The target was a YbaK/aminoacyl-tRNA synthetase-associated domain-containing protein from the TACK group, possibly just one domain of it.

Target sequence: MKPLNLKRFEEELKRKGVRYRLIKLRTRTVSSRDVARHAEGEVKEDEVCKTVILKGDRGNLYAVLTLGYRKVNLNLVGRLVGQKVRLASLEELEDEGLKPGAVCPLTVNAQLIVDEEVFSKEKVNFSSGSEYHGVEIKPQDLYKLVDFVRARVSIPLEAER

Starting minibinder: MERVRELMELVLAHFASGQTDPDDPEQVRALVEEVVKRAKTEEEKRELLEEIGEALASGLPLR

In silico complex, binder last:
Amino acid sequence: MKPLNLKRFEEELKRKGVRYRLIKLRTRTVSSRDVARHAEGEVKEDEVCKTVILKGDRGNLYAVLTLGYRKVNLNLVGRLVGQKVRLASLEELEDEGLKPGAVCPLTVNAQLIVDEEVFSKEKVNFSSGSEYHGVEIKPQDLYKLVDFVRARVSIPLEAER
Amino acid sequence: MERVRELMELVLAHFASGQTDPDDPEQVRALVEEVVKRAKTEEEKRELLEEIGEALASGLPLR
């Protein structure tokens, strides 16, 4: 199943005319530092994205694609989507067949929001939906691949600048 | 203690992915309650709670 899903994933990228690099991971990774350390080939930690799943009070499911070193701001998302949002629970993720750190923004069954900071990079990478593969693209190619809202919805993590 | 290690990896994945904010006690409590239910023995629950508490106190694994 997984090899067939990855092959179909790559075929879709090629069909859409998107240049991409498949990032093979030597071990399961859950953080941007892990991706940078365990990727075959060069991956810069500050180019690694994460996809965070949110649940709205009206029951909507949202996915926020942002940089690994940013924090999704729930108030900014709530203002954007017009309802209060919270991080999805462990059970809610499992009900959707999702694993934290292995959510693909292109295929997840949620309303996709792409954080403005993602577009500050020449290239970014994110999970293909497999714990062992990521995909690297130019952020502007997201417009060819998936419907999303582009907005500023992140803040710095609580770490020194 | 294969099960405790697996459950701890799940907790750490939720923190590292941003899916649970380790600085929000209510979110942490909710995650811990769900994960502890998956431990099979009282010893596993105790060990898991100890490891989670140590991780939160140190702050290191939460990054």
């Amino acid at each position: 199943m997984k090899p067939l899903n990855l092959k179909r994933f790559e075929e879709e990228l090629k069909r859409k005319g998107v240049r991409y690099r498949l990032i093979k991971l030597r071990t399961r990774t859950v953080s941007s530092r892990d991706v940078a350390r365990h990727a075959e080939g060069e991956v810069k930690e500050d180019e690694v994205c994460k996809t965070v799943i949110l649940k709205g009070d009206r029951g909507n499911l949202y996915a926020v694609l942002t940089l690994g070193y940013r924090k999704v701001n729930l108030n900014l998302v709530g203002r954007l989507v017009g309802q209060k949002v919270r991080l999805a629970s462990l059970e809610e993720l499992e009900d959707e067949g999702l694993k934290p750190g292995a959510v693909c923004p292109l295929t997840v069954n949620a309303q996709l929001i792409v954080d403005e900071e993602v577009f500050s990079k020449e290239k970014v990478n994110f999970s293909s939906g497999s714990e062992y593969h990521g995909v690297e693209i130019k952020p502007q190619d997201l417009y060819k691949l998936v419907d999303f809202v582009r907005a500023r919805v992140s803040i710095p993590l609580e770490a020194e600048r | 203690m294969e099960r405790v290690r697996e459950l701890m990896e799940l907790v750490l994945a939720h923190f590292a992915s941003g899916q649970t904010d380790p600085d929000d006690p209510e979110q942490v409590r909710a995650l811990v309650e769900e994960v502890v239910k998956r431990a099979k023995t009282e010893e596993e629950k105790r060990e898991l709670l100890e490891e989670i508490g140590e991780a939160l106190a140190s702050g290191l694994p939460l990054r």

Every structure and outcome here was predicted by a model, not measured in a laboratory.

The first variant combined A13W, A16I and D21G. In the binder's first helix, Ala13 lay against target Val30 and Pro100, and Ala16 against Val30 and Ser31, while loop residue Asp21 formed a salt bridge with target Lys71. The variant was predicted to bind far worse, with no reliable placement on the target. Crowding at the alanine sites or the loss of Asp21's charge could have been responsible.

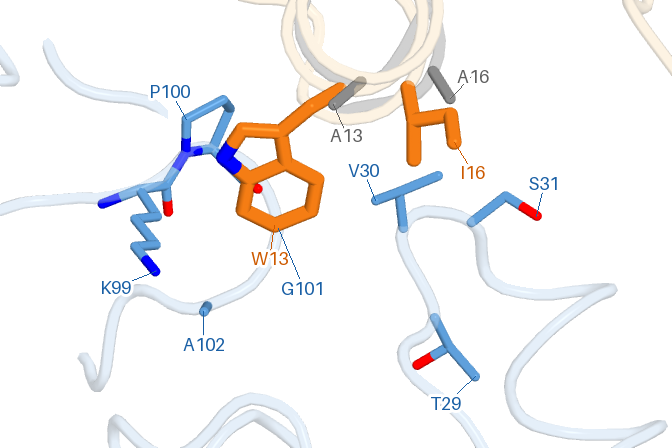
A13W and A16I overlaid on the earlier pose near target Val30, Ser31 and Pro100, with old side chains gray, new ones orange and target residues blue. The close-ups each come from a single predicted structure, whose polar contacts are dashed; a bond that most other predictions lack is treated as absent in the text.

Q19F replaced a loop glutamine that hydrogen-bonded to the backbone of target Ile53 and Ala88 and rested against Ile53 and Leu93. This edit was predicted to be severely damaging, and the model found no convincing complex. Phenylalanine offers nonpolar surface but cannot make those hydrogen bonds, which probably anchored the loop.

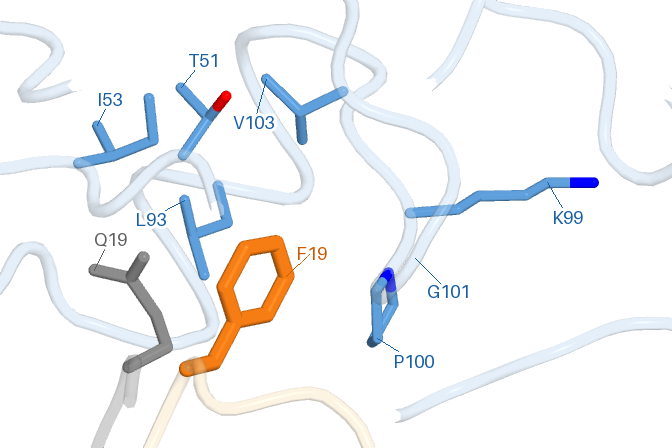
Q19F near target Ile53, Leu93 and Pro100.

G18K added a side chain where the binder's loop only grazed target Lys50, Val52 and Leu87. The modelled interface deteriorated. The new lysine lay against target Lys50, so like charges may have repelled, or the loop may have needed glycine's flexibility.

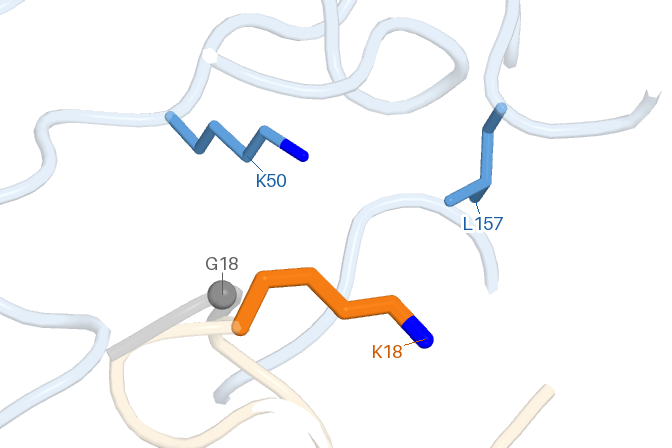
G18K near target Lys50 and Leu157.

A13E and Q19E placed acids at the alanine touching target Val30 and Pro100 and at the glutamine bonded to the target backbone. Together they were expected to hurt greatly, leaving the binding mode uncertain. Glutamate resembles glutamine in shape but lacks its hydrogen-bond donor, and burying charge at either site would probably be costly.

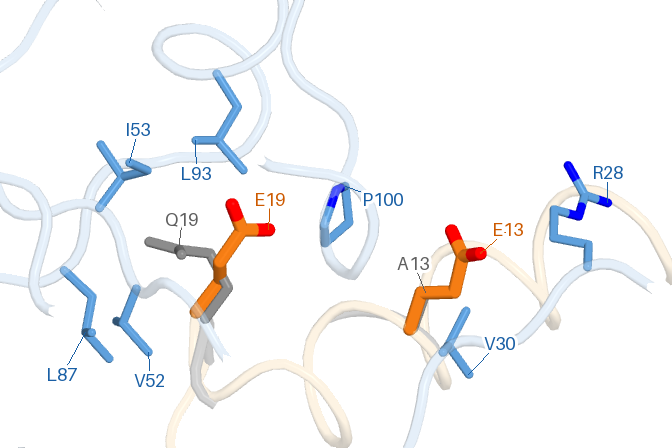
Q19E and A13E overlaid on the earlier pose near target Val30, Ile53 and Pro100.

Q27I altered a glutamine in the binder's second helix that only brushed target Leu87. It was predicted to destabilize the complex severely, and no dependable pose emerged. So faint an original contact did not explain the result.

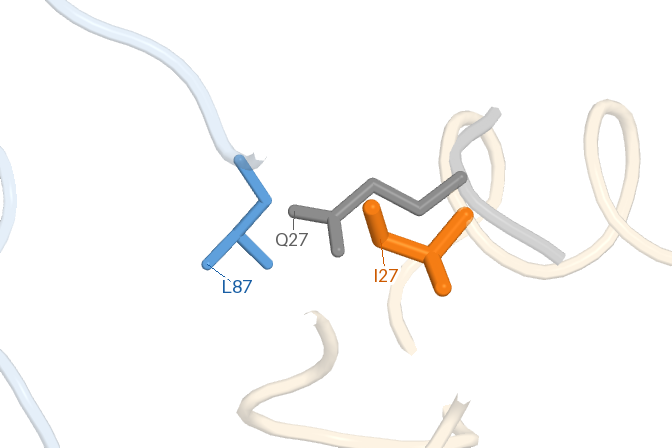
Q27I overlaid on the earlier pose beside target Leu87.

Q19M changed the backbone-bonding glutamine, and E34D shortened a second-helix acid close to the like charge of target Glu91. Predicted binding was much worse, with no clear docking position. Methionine is flexible and similar in size to glutamine, but its lack of an amide was a likely problem.

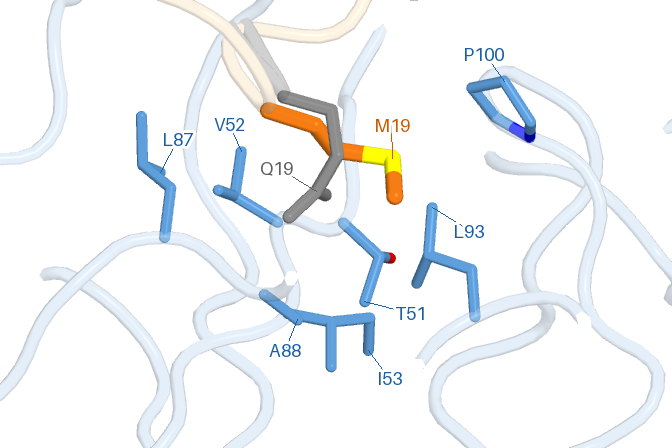
Q19M overlaid on the earlier pose near target Ile53, Ala88 and Leu93.

E9I, A16L and Q19R came next. First-helix Glu9 had formed a salt bridge with target Arg28, Ala16 had touched target Val30 and Ser31, and Gln19 had held the target backbone. The modelled interface deteriorated sharply, and the binder could not be placed with confidence. Losing Gln19 might have sufficed, although the other edits were not tested alone.

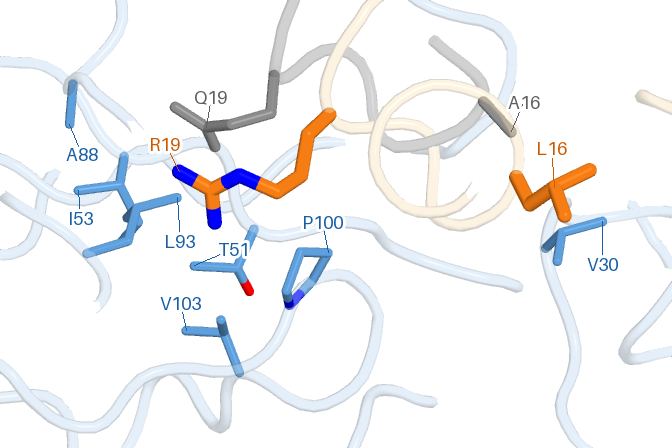
Q19R and A16L near target Val30, Ile53 and Ala88.

L10F enlarged a first-helix leucine resting on target Leu90, and E34D again shortened the acid near target Glu91. The pair was predicted to bind worse. Phe10 still touched Leu90, Asp34 met target Ser89 and Leu90 and hydrogen-bonded to the latter's backbone, and binder Gln27 reached target Leu87. However, the binder lost its links from Glu9 to Arg28, Ala13 to Val30 and Gln19 to Ala88. The local gains may have shifted it away from more valuable contacts.

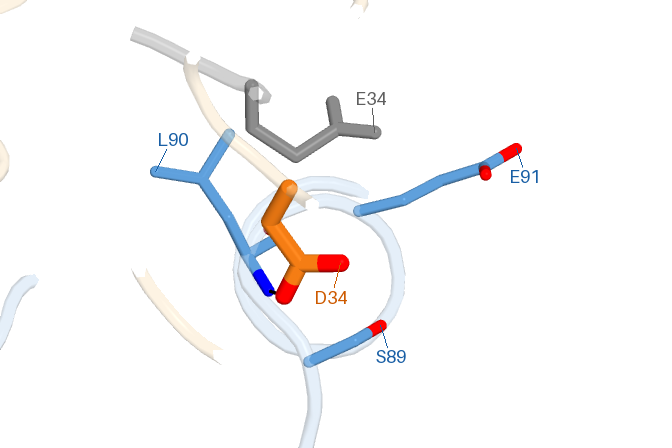
E34D beside target Ser89, Leu90 and Glu91.

Q19R was then paired with V35L, changing the glutamine at target Ile53 and Ala88 and a second-helix valine at the fringe of target Leu90. The combination was predicted to be highly damaging and gave no trustworthy complex. Arginine can donate hydrogen bonds, but its length and charge probably made it a poor substitute.

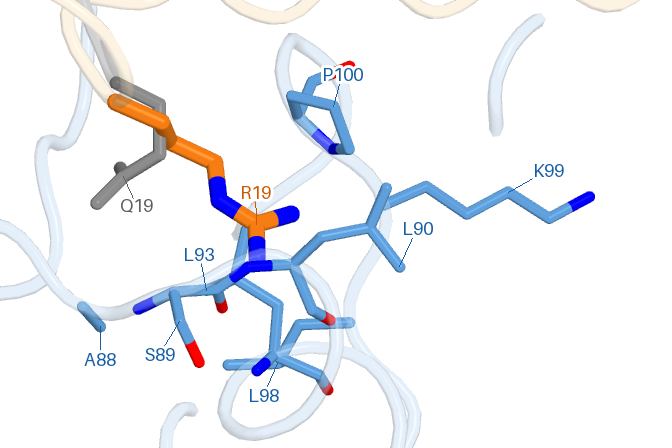
Q19R overlaid on the earlier pose near target Ala88, Leu93 and Pro100.

H14F replaced a first-helix histidine lying against target Leu90 and Pro100. It was predicted to bind better and became the working design. Phe14 kept those contacts and reached target Leu93, although binder Leu31 lost touch with Leu90. A larger, nonpolar ring probably suited this hydrophobic patch better than histidine's polar one.

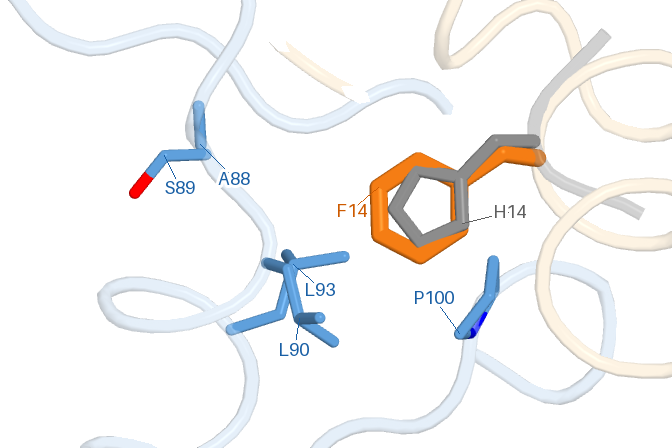
H14F near target Leu90, Leu93 and Pro100.

T20S trimmed a loop threonine that skimmed target Leu87, while R38H replaced a second-helix arginine that touched target Leu90 and formed a salt bridge with Glu94. The edits were predicted to be tolerated, with no clear gain, and were not kept. Ser20 stayed peripheral, and His38 hydrogen-bonded to Glu94, perhaps compensating for the lost bridge.

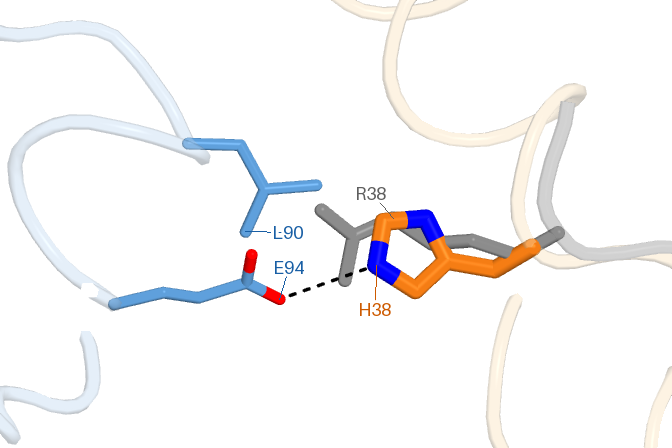
R38H beside target Leu90 and Glu94.

S17T added a methyl group to the first-helix serine against target Pro100, and D21E lengthened the acid paired with target Lys71. Predicted binding was about the same, so the working design stood. Thr17 still touched Pro100, and Glu21 lay against Lys71 without a salt bridge, suggesting that this bridge was dispensable.

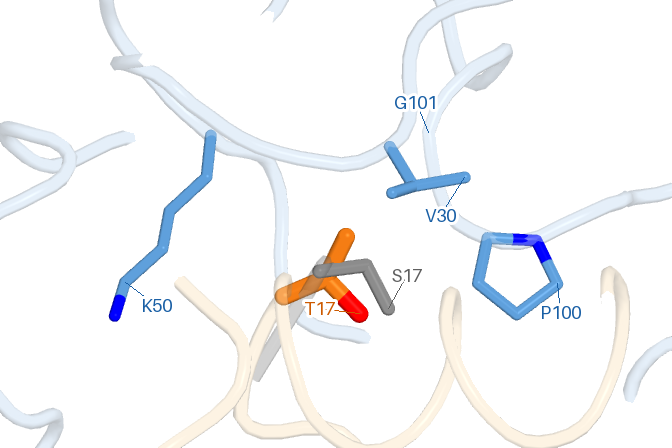
S17T near target Val30, Lys50 and Pro100.

S17G removed that serine's side chain beside target Pro100, and T20V made the threonine near target Leu87 nonpolar. The pair was predicted to stabilize the complex and was carried forward. Gly17 only grazed target Lys50 and Val52, and Val20 remained marginal to Leu87. Elsewhere, binder Glu9 and Leu12 gained contact with target Val30 as Ala16 lost it, and binder Arg5 approached the like charge of target Arg28. Binder Asp21 lost its bridge, and Glu34 a hydrogen bond to target Leu90. The first helix may have settled differently, but neither edit could be credited alone.

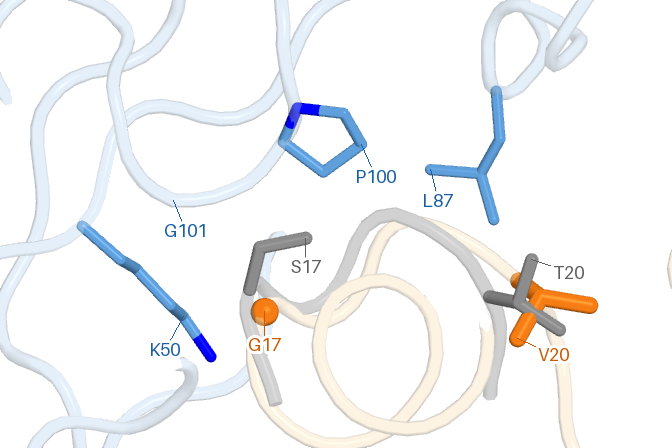
S17G and T20V near target Lys50, Leu87 and Pro100.

D23N, L62F and R63Q changed loop and tail residues. Binder Asp23 had paired with target Arg161, and Leu62 had brushed target Gly68 and Leu157. Binder Arg63 had formed a salt bridge with target Glu45 and touched Tyr69 and the like-charged Arg33. The edits were expected to hurt. Asn23 and Phe62 made no lasting contact, Gln63 only skimmed target Ala159 and Glu160, and binder Leu12 left target Val30. The lost charge pairing was a plausible cause.

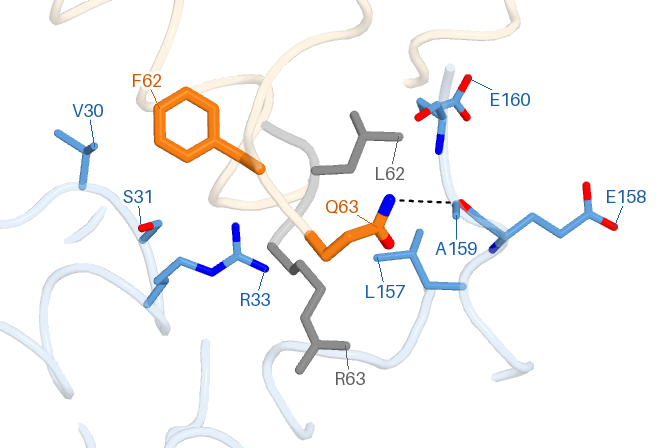
R63Q and L62F near target Arg33, Leu157 and Glu160.

Q19D, Q27D and L62K put charges at the backbone-bonding glutamine, the glutamine bordering target Leu87 and the leucine near target Gly68 and Leu157. This variant was predicted to bind much worse and had no credible pose. Aspartate at position 19, shorter and lacking a donor, probably could not reproduce glutamine's bonds, though the other edits may have contributed.

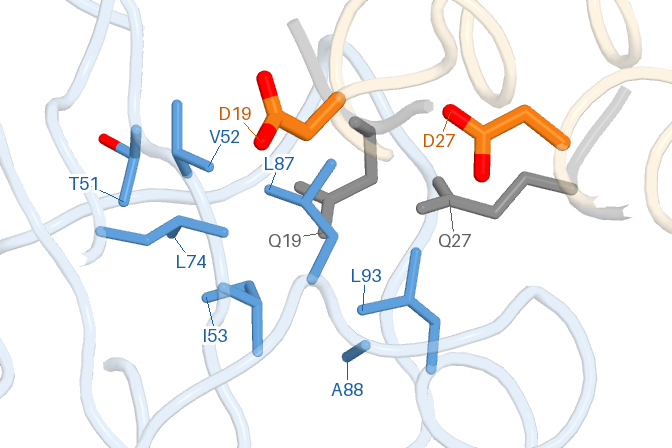
Q19D and Q27D overlaid on the earlier pose near target Ile53, Leu87 and Ala88.

Q19E and R63I changed the glutamine at target Ile53 and Ala88 and the terminal arginine paired with target Glu45. A large destabilization was predicted, with the binder's position unresolved. Both edits removed groups that had made polar bonds, so either could have mattered.

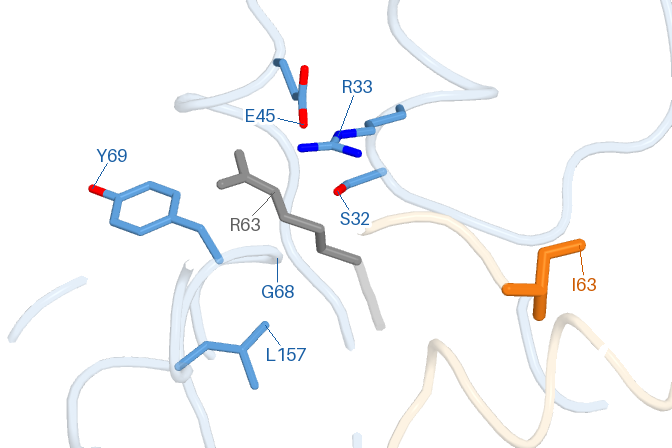
R63I overlaid on the earlier pose near target Arg33, Glu45 and Tyr69.

E9F replaced the glutamate that paired with target Arg28 and touched Val30. With it came E54Q in the third helix and L60F in the tail, where neither original residue had a persistent target contact. The modelled interface improved, making this the working design. Phe9 lay across target Arg28, Thr29 and Val30, while binder Glu6 took over the Arg28 bridge. Binder Ala16 regained Val30, Arg5 left Arg28, and Leu10 left target Leu90. Gln54 stayed clear of the target and Phe60 only brushed its Glu160 and Arg161, so Phe9's broad packing was the likeliest benefit, though it was not isolated.

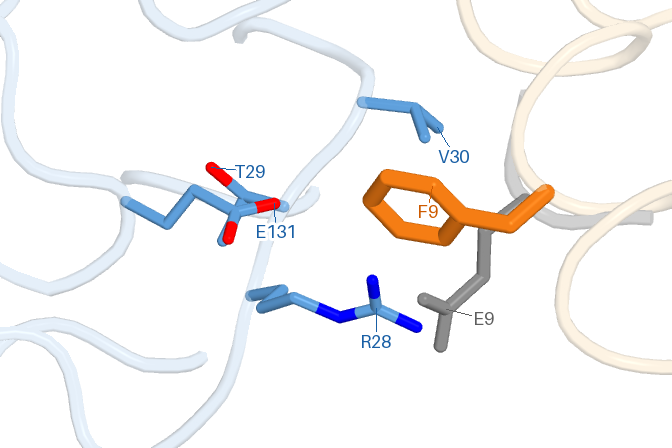
E9F beside target Arg28, Thr29 and Val30.

F9E, Q19E and R63Q removed the ring over target Arg28 to Val30, the amide bonded to the target backbone and the charge paired with target Glu45. They were predicted to be very damaging, and no reliable arrangement remained. Earlier designs had docked with Glu9 or Gln63, which made Q19E the main suspect.

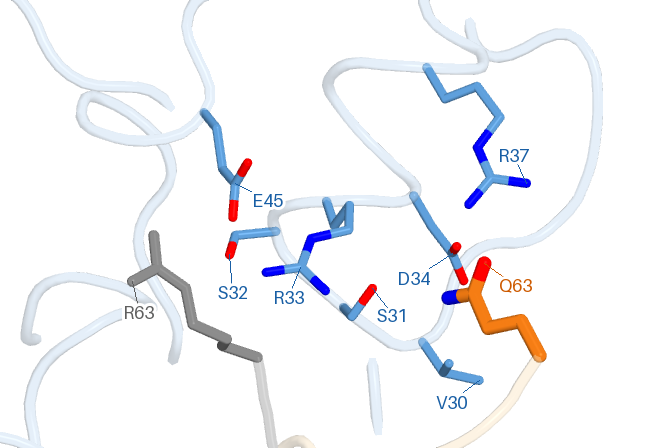
R63Q overlaid on the earlier pose near target Ser32, Arg33 and Glu45.

F14A removed the ring that by then covered target Ser89, Leu90, Leu93 and Pro100. It was predicted to bind worse and was not kept. Ala14 scarcely reached Leu90 and Pro100. Binder Leu10 and Leu31 met Leu90 as Arg38 left it, and Asp21 regained its bridge to target Lys71, but these shifts apparently could not replace the ring.

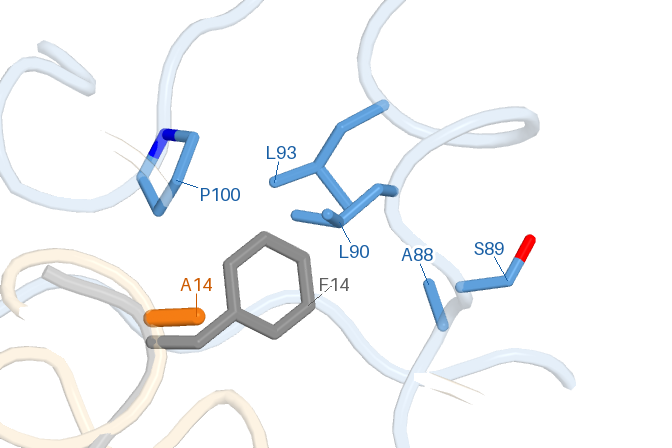
F14A near target Leu90, Leu93 and Pro100.

The best design carried E9F, H14F, S17G, T20V, E54Q and L60F, and was predicted to bind far better than the starting minibinder.

Final sequence: MERVRELMFLVLAFFAGGQVDPDDPEQVRALVEEVVKRAKTEEEKRELLEEIGQALASGFPLR

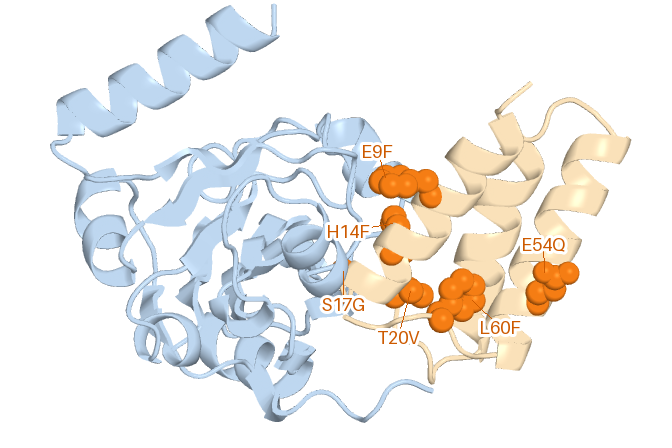
The final complex, with the target pale blue, the binder pale orange and side chains differing from the start shown as orange spheres.

The predictions favored a binder with glutamine at position 19, hydrogen-bonded to the backbone of target Ile53 and Ala88. Every variant replacing it fared far worse, although only Q19F was tested alone. They also favored a large nonpolar ring at position 14 against target Leu90, Leu93 and Pro100, where phenylalanine outperformed both histidine and alanine.

Support from combined edits was less direct. It pointed to phenylalanine at binder position 9 over target Arg28 to Val30, small residues at 13 and 16, and Gly17 with Val20. Around these, binder Glu6, Asp23, Arg38 and Arg63 paired with target Arg28, Arg161, Glu94 and Glu45, respectively, though the Arg38 bridge appeared replaceable. Beyond leaving Gln19 intact, the predictions favored avoiding lysine at 18, isoleucine at 27 and, more tentatively, bulk at the alanine sites or the joint loss of Asp23 and Arg63.